# Side-chain substitutions in a minibinder against a Streptomyces ROK family protein

A tryptophan marks the site studied here on a ROK family protein from Streptomyces. It lies on a helix flanked by loops containing several prolines and glycines, and a 71-residue minibinder meets this surface with two helices. All structures and binding outcomes below are computed predictions, and none has been measured experimentally.

Target sequence: MRLPADIPVLELGGSHVSAALVDPVAGVIRPGTHRRMPVAPQGDAREIVDSVAGCAALLPTAASAWGIALPGPFDYATGVAWYRGVGKFDALYGMDLGRALRGTLGERMTAAAFVNDAHSFLLGEAAVGAAAGHRRAVGITLGTGVGSAFLRDGRLVCSGPLVPSEGRVDLLRVDGRPLEDTISSRAIVQRFTALAGPKAAAAVEGVREVAEQARAGSGPARAVLGEAFEALGRALGPWIVGFGASVLVVGGSITGAWDLIADPFTRGLRTAGPPLPEVRQAANPRDAALVGAAMVAPVAARGHLRTP

Starting binder: MTKKEILKQFLKDLAELLKFIVRFFKNLSKYKKEGLISSKEAKKRLEQYAEVIKYMFKRIIKIYKKKLKKA

This is the structural model for those sequences.
């Protein structure tokens, strides 16, 4: 029996697209195959599609069944994009992205399967990372907002009574408000501005700058981060305990501030009571979503899709 | 889906929610009895979970009302 072929994958981010070949047995990027190209999130549809297709065309592969990870709003079953007013990719609204990419790439892409970026992140971390060996895992990605995924026995859990709709924790509420009003970059910056005043907030565009001010001794910055991440932990705790996760994997750009947010976040989680998950940062923060995209590729779906 | 199949799935989801509720109360009772949490802490935890359980239940009802209307 010959070994499965490497799986070509794409990861579309807000400003870049990555492509790679994934060894489906080892769950790792084939050395030397990673490609990365800029994407203009405010570009027209042709520019965006050409950037993604151009990145894919750089891969040295004859394989034509791709896995593609990308953020929402997106219909992952049909491949139709629904970005509108989310700061990126508005020009793709209503487009069948799979058809557009296949049209541009021809024989290089005859089939594609799509997966959410946070879902792909957790699938990858479960294959070879911080969630490996756990029957039930939750992943969260902390960036401009909160992405999430729920995994049981190697499969995404997107429905059922004990998982938020589509596994989306950003739709939850805390303190009588949508979670987004607490934990989004906009909410954190707005709260910092209210506490520290507009002069102190003038150079602050996002959570990274709030964290930098907290490190520099800003009491308001430290308070805002503590309040936000403690509230996040309180919102997530009952869902994680109810799901029975033994591990919670945390990724995303804000983990650069883990020293500032870990204690308040853990304090919030602890309010849900035991049994609590082990909390881990991602083992493969750059590669996990690419590996996860390979797990959903059409080749894997031919009855060789990895289950537990 | 037929109305029969929708009702069967509704009862399965409800049973799963009930198992979660029972597990929660067993754990809470155990920890209170063993002195691992105070009565005040138990009340706060109950209030937190009650809000989540209410959301879970409302969502199950909403989903299955919609499905039964279509069938």
């Amino acid at each position: 029996m010959r070994l499965p072929a490497d799986i070509p994958v794409l990861e579309l981010g807000g400003s870049h697209v990555s492509a790679a070949l994934v060894d489906p047995v080892a769950g790792v990027i084939r050395p030397g195959t990673h490609r990365r190209m800029p994407v203009a999130p405010q570009g027209d549809a042709r520019e965006i599609v050409d950037s993604v297709a151009g990145c894919a065309a750089l891969l040295p592969t004859a394989a034509s069944a791709w896995g593609i990870a990308l953020p929402g709003p997106f219909d992952y079953a049909t491949g139709v994009a629904w970005y509108r007013g989310v700061g990126k990719f508005d020009a793709l609204y209503g487009m069948d992205l799979g058809r557009a990419l296949r049209g541009t790439l021809g024989e290089r892409m005859t089939a594609a399967a799509f997966v959410n970026d946070a879902h792909s992140f957790l699938l990858g971390e479960a294959a070879v990372g911080a969630a490996a060996g756990h029957r039930r895992a939750v992943g969260i990605t902390l960036g401009t907002g909160v992405g999430s995924a729920f995994l049981r026995d190697g499969r995404l859990v997107c429905s059922g009574p004990l998982v938020p709709s589509e596994g989306r924790v950003d739709l939850l509420r805390v303190d009588g408000r949508p979670l987004e009003d607490t934990i989004s970059s906009r909410a954190i910056v707005q709260r910092f501005t209210a506490l520290a005043g507009p002069k102190a907030a003038a150079a602050v565009e996002g959570v990274r700058e709030v964290a930098e001010q907290a490190r520099a001794g800003s009491g308001p910055a430290r308070a805002v981060l503590g309040e936000a991440f403690e509230a996040l932990g309180r919102a997530l705790g009952p869902w994680i305990v109810g799901f029975g996760a033994s591990v919670l994997v945390v990724g995303g750009s804000i983990t650069g501030a883990w020293d500032l947010i870990a204690d308040p976040f853990t304090r919030g989680l602890r309010t849900a009571g035991p049994p609590l998950p082990e909390v881990r940062q991602a083992a493969n923060p750059r590669d996990a979503a690419l590996v996860g995209a390979a797990m959903v590729a059409p080749v894997a779906a031919r009855g060789h899709l990895r289950t537990p | 889906m037929t109305k029969k199949e929708i009702l069967k799935q509704f009862l399965k989801d409800l049973a799963e929610l009930l198992k979660f509720i029972v597990r929660f109360f067993k754990n809470l009772s155990k920890y209170k009895k063993e002195g691992l949490i105070s009565s005040k802490e138990a009340k706060k935890r109950l209030e937190q979970y009650a809000e989540v359980i209410k959301y879970m239940f409302k969502r199950i009802i909403k989903i299955y009302k919609k499905k039964l209307k279509k069938a």

The tryptophan is the target's Trp239. Throughout, residues numbered above 71 belong to the target and the rest to the binder. Each round applies substitutions to the working design, the best so far, and is judged against it.

## 1. Positions 16, 17, 31 and 55

The first round changes Glu16 to Gln, Leu17 to Glu and Tyr31 to Glu on the first helix, and Tyr55 to Phe on the second. Glu16 rests on the target's Pro161 and Leu162, which Leu17 only grazes; Tyr31 meets Pro274, and Tyr55 meets Trp239. What follows for predicted binding is severe impairment.

No reliable pose emerges, and the variant is discarded. New charges beside nonpolar target residues may be costly, though no substitution is tested alone.

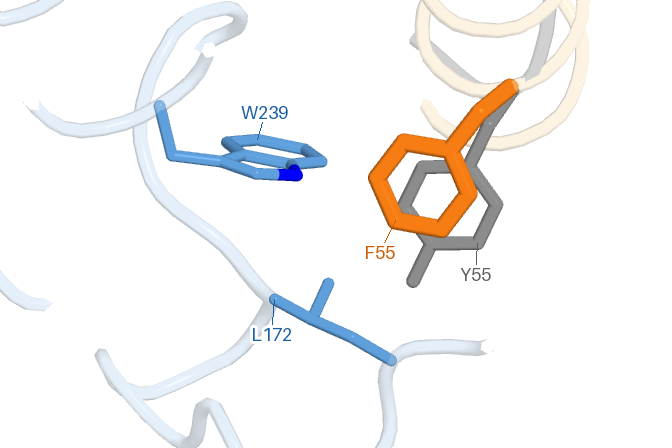
Tyr55 to Phe, overlaid on the earlier pose near the target's Leu172 and Trp239, with the old side chain gray, the new one orange and target residues blue. The close-ups each come from a single predicted structure, whose polar contacts are dashed; the text follows the consensus of the predictions, so the two can differ.

## 2. Positions 16, 27, 45 and 52

This round takes Glu16 to Met, Asn27 to Trp, Arg45 to Gln and Val52 to Tyr. Glu16 touches the Pro161 loop, Asn27 skims Pro274 and Pro275, Arg45 hydrogen-bonds to the Thr271 backbone, and Val52 sits against Pro238 and Trp239. Placed in the working design, the set shifts predicted binding very unfavorably.

The binder cannot be placed with confidence. One plausible cause is that tyrosine overfills the space that valine occupies.

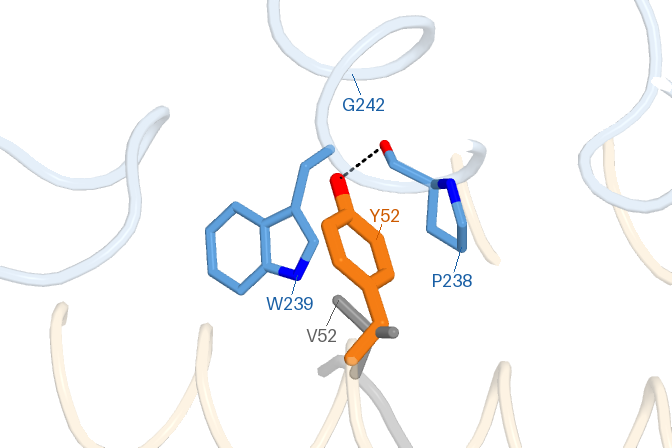
Val52 to Tyr, with the target's Pro238, Trp239 and Gly242.

## 3. Positions 49 and 60

Tyr49 lies against the target's Pro238 and Ala272, hydrogen-bonding to the latter's backbone, while Ile60 covers Pro161. Introduce Tyr49 to Ala and Ile60 to Ala, and the prediction is a steep decline in binding.

The pose becomes uncertain. Both truncations remove nonpolar surface from against a proline, so at least one of these contacts probably matters.

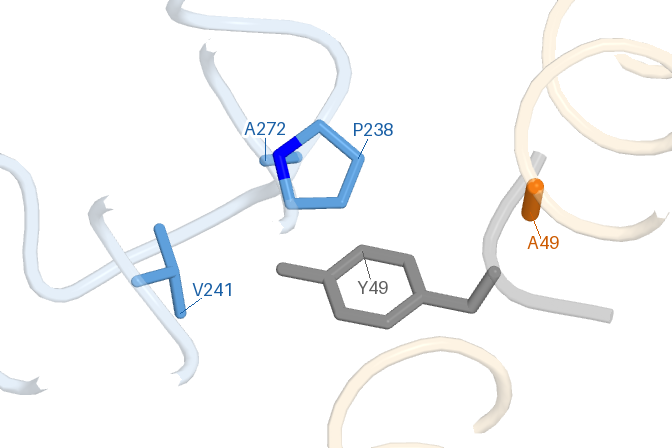
Tyr49 to Ala, with the target's Pro238, Val241 and Ala272.

## 4. Positions 23 and 27

On the first helix, Arg23 hydrogen-bonds to the target's Gly242 backbone and Asn27 is marginal to the interface. If Arg23 to Asn and Asn27 to Thr are made, the binder is predicted to bind far worse.

No dependable pose remains to explain this. Asparagine and threonine both favor helices only weakly, so the helix itself may suffer.

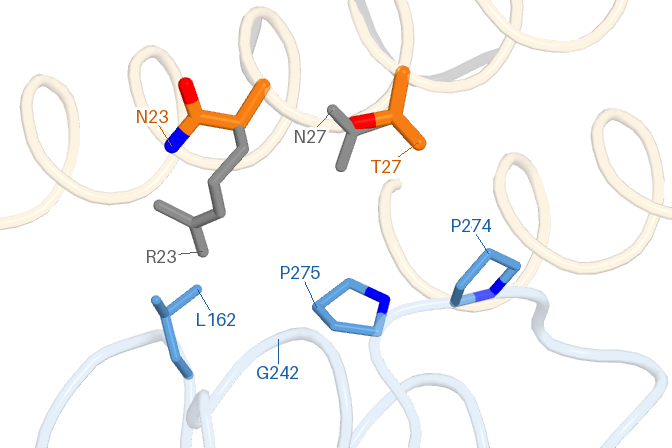
Arg23 to Asn and Asn27 to Thr, overlaid on the earlier pose near the target's Leu162, Gly242, Pro274 and Pro275.

## 5. Positions 23 and 56

The binder is changed by Arg23 to Ser, at the bond to Gly242, and Met56 to Val, where the second helix contacts the target's Leu162 and Trp239. The predicted consequence is impaired binding.

Ser23 makes no lasting contact, while Val56 keeps methionine's partners and adds Pro161. A short, branched side chain may fill this space less well, but its effect cannot be separated from that of the serine. The starting binder remains the working design.

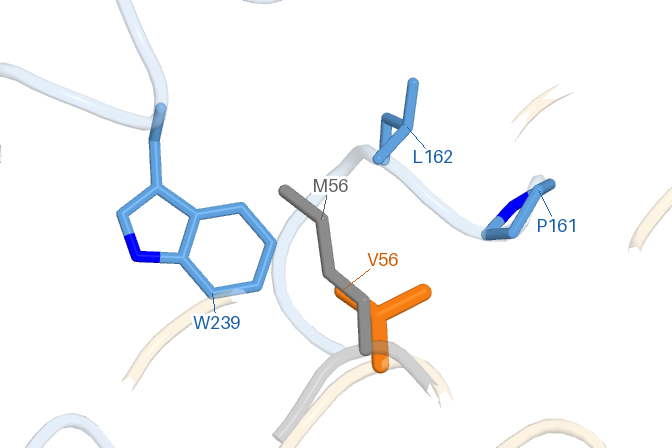
Met56 to Val, with the target's Pro161, Leu162 and Trp239.

## 6. Positions 44 and 58

Neither Lys44 nor Lys58, both on the second helix, holds a steady contact with the target. Lys44 to Gln and Lys58 to Glu, placed in the working design, shift predicted binding favorably, and both are carried forward.

The new residues also stay clear of the target. Elsewhere, Glu51 gains hydrogen bonds to the Asp175 and Gly176 backbone, Tyr55 reaches Arg173, and Glu16 loses Leu162. Reducing the positive charge of a lysine-rich binder may ease its approach to a site bearing several arginines.

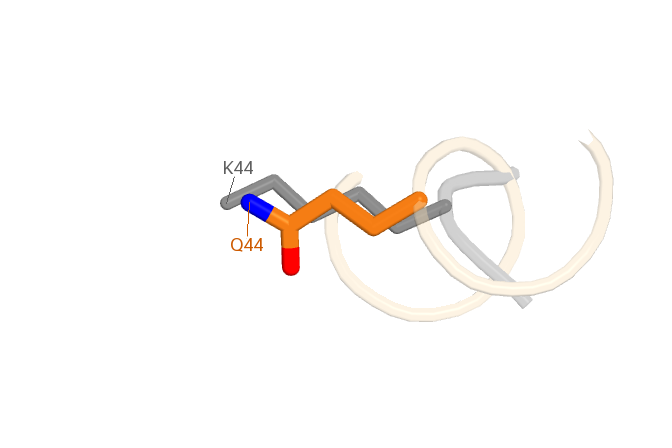
Lys44 to Gln, with no target residue near enough to be drawn.

## 7. Positions 13, 52, 55 and 59

Asp13 touches the target's Pro161, Val52 and Tyr55 flank Trp239, and Arg59 hydrogen-bonds along the loop from Gly160 to Ser165. Introduce Asp13 to Thr, Val52 to Glu, Tyr55 to Trp and Arg59 to Tyr, and the result is a sharp predicted decline in binding.

There is no trustworthy pose. Glutamate would bring charge against Pro238 and Trp239, and tyrosine is unlikely to reproduce arginine's hydrogen bonds; either could contribute.

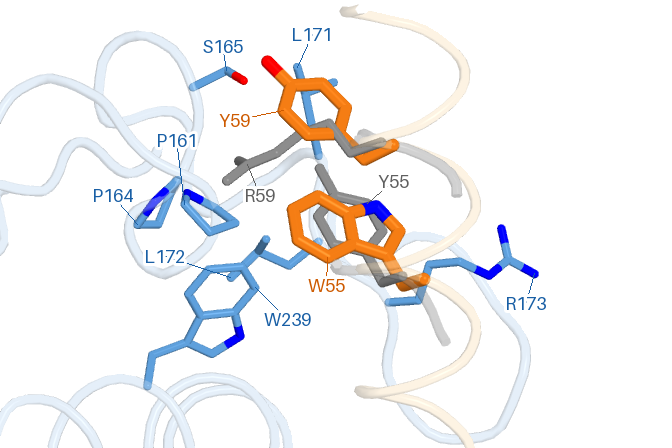
Arg59 to Tyr and Tyr55 to Trp, overlaid on the earlier pose near the target's Pro161, Pro164, Ser165, Leu171, Leu172, Arg173 and Trp239.

## 8. Positions 16, 17, 45 and 48

Glu16 touches the target's Pro161 and Leu17 brushes Leu162. Arg45 and Gln48 both hydrogen-bond to Thr271, and Gln48 also to the Arg234 backbone. If Glu16 to Ile, Leu17 to Met, Arg45 to Gly and Gln48 to Met are made, binding is expected to be much worse.

The binder shifts position. Ile16 and Met17 contact Pro161, Met48 lies along Arg234, Ala235 and Pro238, and Gly45 scarcely reaches Thr271. The hydrogen bonds from positions 45, 48 and 51 disappear, and added packing and a new bond from Asn27 to Pro274 apparently cannot compensate.

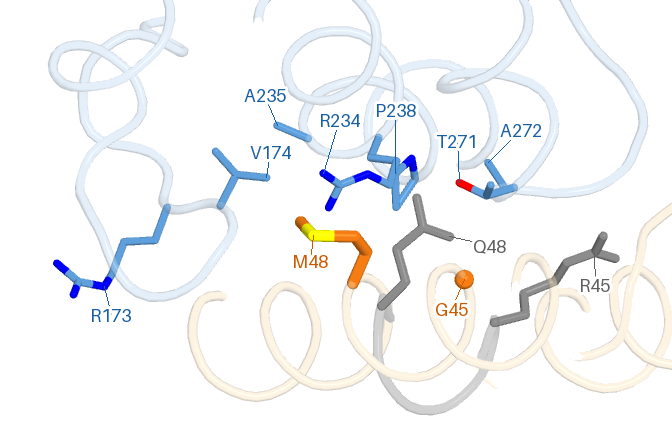
Gln48 to Met and Arg45 to Gly, with the target's Arg173, Val174, Arg234, Ala235, Pro238, Thr271 and Ala272.

## 9. Positions 45 and 55

The substitutions are Arg45 to Tyr, at the contact with the target's Thr271 to Gly273, and Tyr55 to Gln, against Leu172, Arg173 and Trp239. What follows in the prediction is a major impairment of binding.

No convincing pose is found. Every variant lacking Arg45 has fared badly, which suggests that its backbone bond is useful, although it is never changed alone.

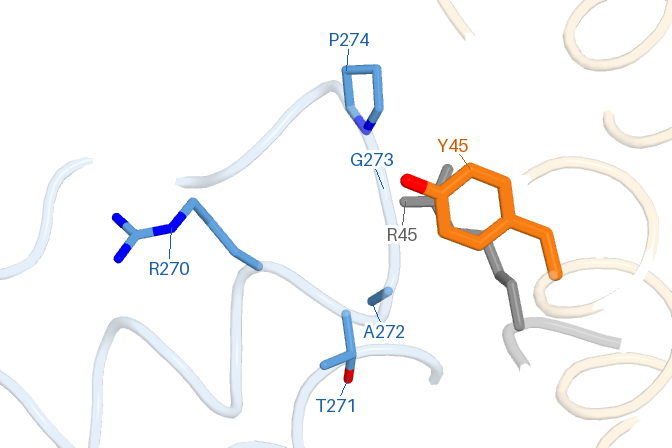
Arg45 to Tyr, with the target's Arg270, Thr271, Ala272, Gly273 and Pro274.

## 10. Positions 48 and 55

Gln48 bridges the target's Arg234 and Thr271, and Tyr55 leans on Trp239 and the Arg173 loop. Gln48 to Asp with Tyr55 to Gln moves predicted binding strongly in the unfavorable direction.

The complex is again poorly defined. Shortening both side chains may, in this setting, give up existing contacts without bringing new partners within reach.

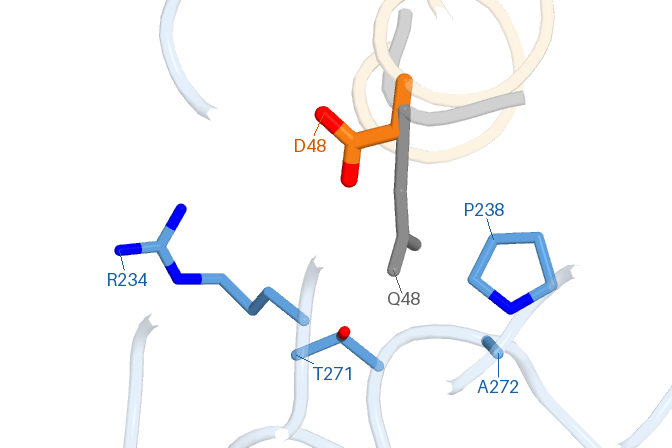
Gln48 to Asp, overlaid on the earlier pose near the target's Arg234, Pro238, Thr271 and Ala272.

## 11. Positions 48 and 59

Gln48 bonds to the target's Arg234 and Thr271, and Arg59 to the Gly160 loop. Introduce Gln48 to Asp and Arg59 to Gln, and modelled binding falls steeply.

Without a credible pose, one can only infer that disturbing both polar anchors together is too costly here. The round 6 variant remains the working design.

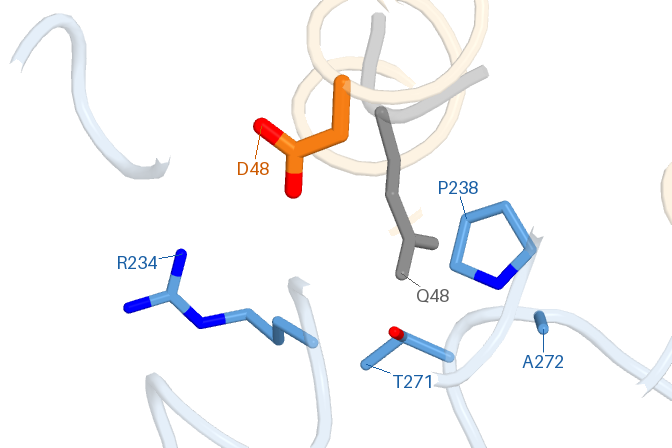
Gln48 to Asp, with the target's Arg234, Pro238, Thr271 and Ala272.

## 12. Positions 23, 48, 52 and 55

Arg23 bonds to the target's Gly242, Gln48 to Arg234 and Thr271, and Val52 and Tyr55 contact Trp239. If Arg23 to Gln, Gln48 to Asp, Val52 to Ala and Tyr55 to Gln are made, the binder is predicted to bind better. All four are retained.

Asp48 forms a salt bridge with Arg234, despite the nearby like charge of Asp175. Ala52 and Gln55 keep their predecessors' partners, and Glu51 trades its backbone bonds for a salt bridge with Arg173. Gln23 leaves the interface, so the Gly242 bond is dispensable here.

This variant differs from that of round 10 only by Gln23 and Ala52, so one or both account for the reversal. Alanine may let the helix settle closer, bringing the shorter polar side chains into range.

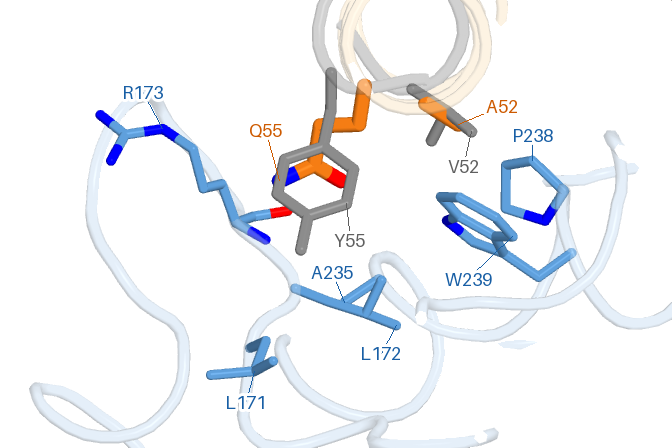
Tyr55 to Gln and Val52 to Ala, with the target's Leu171, Leu172, Arg173, Ala235, Pro238 and Trp239.

## 13. Positions 47 and 59

The binder is changed by Glu47 to Lys, at a position without steady contacts, and Arg59 to Gln, which alters the side chain bonded to the target's Gly160, Val163 and Ser165. The predicted effect is enhanced binding, and both join the working design.

Gln59 hydrogen-bonds to the backbone of the same residues and rests on Pro164 and Trp239. Glu51 recovers its bonds to Asp175 and Gly176, while Lys47 makes no stable contact. An amide can both donate and accept hydrogen bonds, which suits exposed backbone. Given round 11, its usefulness probably depends on the surrounding residues, and Lys47 may share the credit.

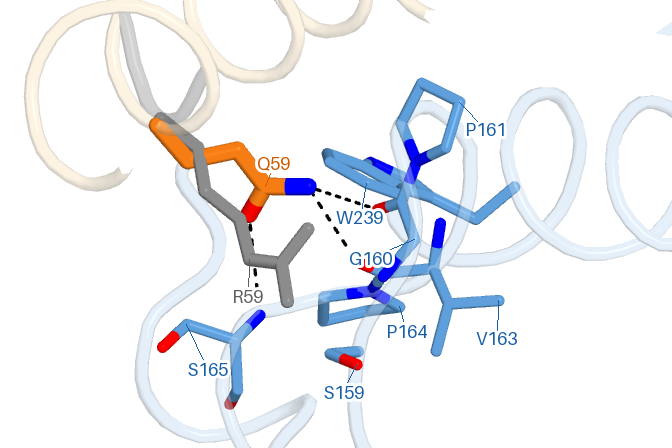
Arg59 to Gln, with the target's Ser159, Gly160, Pro161, Val163, Pro164, Ser165 and Trp239.

## 14. Positions 31 and 49

Tyr31 touches the target's Pro274, and Tyr49 packs against Pro238 and bonds to Ala272. Tyr31 to Trp and Tyr49 to His, placed in the working design, shift predicted binding unfavorably and are not kept.

Trp31 spreads across Ala272 to Pro274. His49 preserves the packing but lacks the hydrogen bond, Arg45 loses Ala272, and Phe20 exchanges Val241 for Pro238. As in round 3, the loss of tyrosine's reach and hydroxyl is a plausible cause.

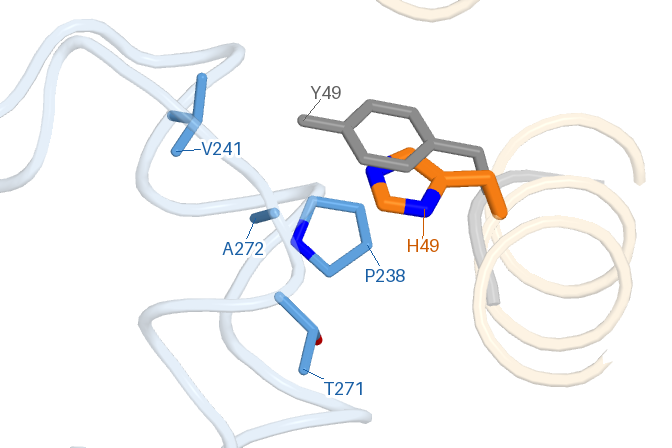
Tyr49 to His, with the target's Pro238, Val241, Thr271 and Ala272.

## What the target wants from a binder

The best design is that of round 13, with a confidently modelled interface and predicted binding far better than at the start. It carries Gln23, Gln44, Lys47, Asp48, Ala52, Gln55, Glu58 and Gln59.

Final binder: MTKKEILKQFLKDLAELLKFIVQFFKNLSKYKKEGLISSKEAKQRLKDYAEAIKQMFEQIIKIYKKKLKKA

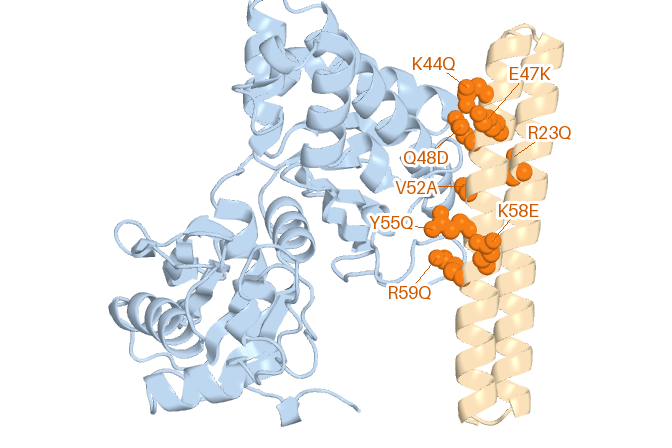
The final complex, with the target pale blue, the binder pale orange and side chains that differ from the start as orange spheres.

The predictions favor a nonpolar center: a small residue at binder position 52 against the target's Pro238 and Trp239, with Met56 and Phe20 covering Leu162 and Ile60 on Pro161. Around it, they favor side chains that hydrogen-bond to target backbone: Arg45 to Thr271, Tyr49 to Ala272, Gln55 to Leu171 and Arg173, and Gln59 to the Gly160 loop. Acidic residues at 48 and 51 pair with Arg234 and Arg173.

They disfavor variants with bulk or charge at 52, with Arg45 or Tyr49 replaced, or with polar anchors exchanged for nonpolar packing. These lessons come from grouped substitutions, and context matters: Asp48, Gln55 and Gln59 are favored only in designs that also carry Gln23 and Ala52.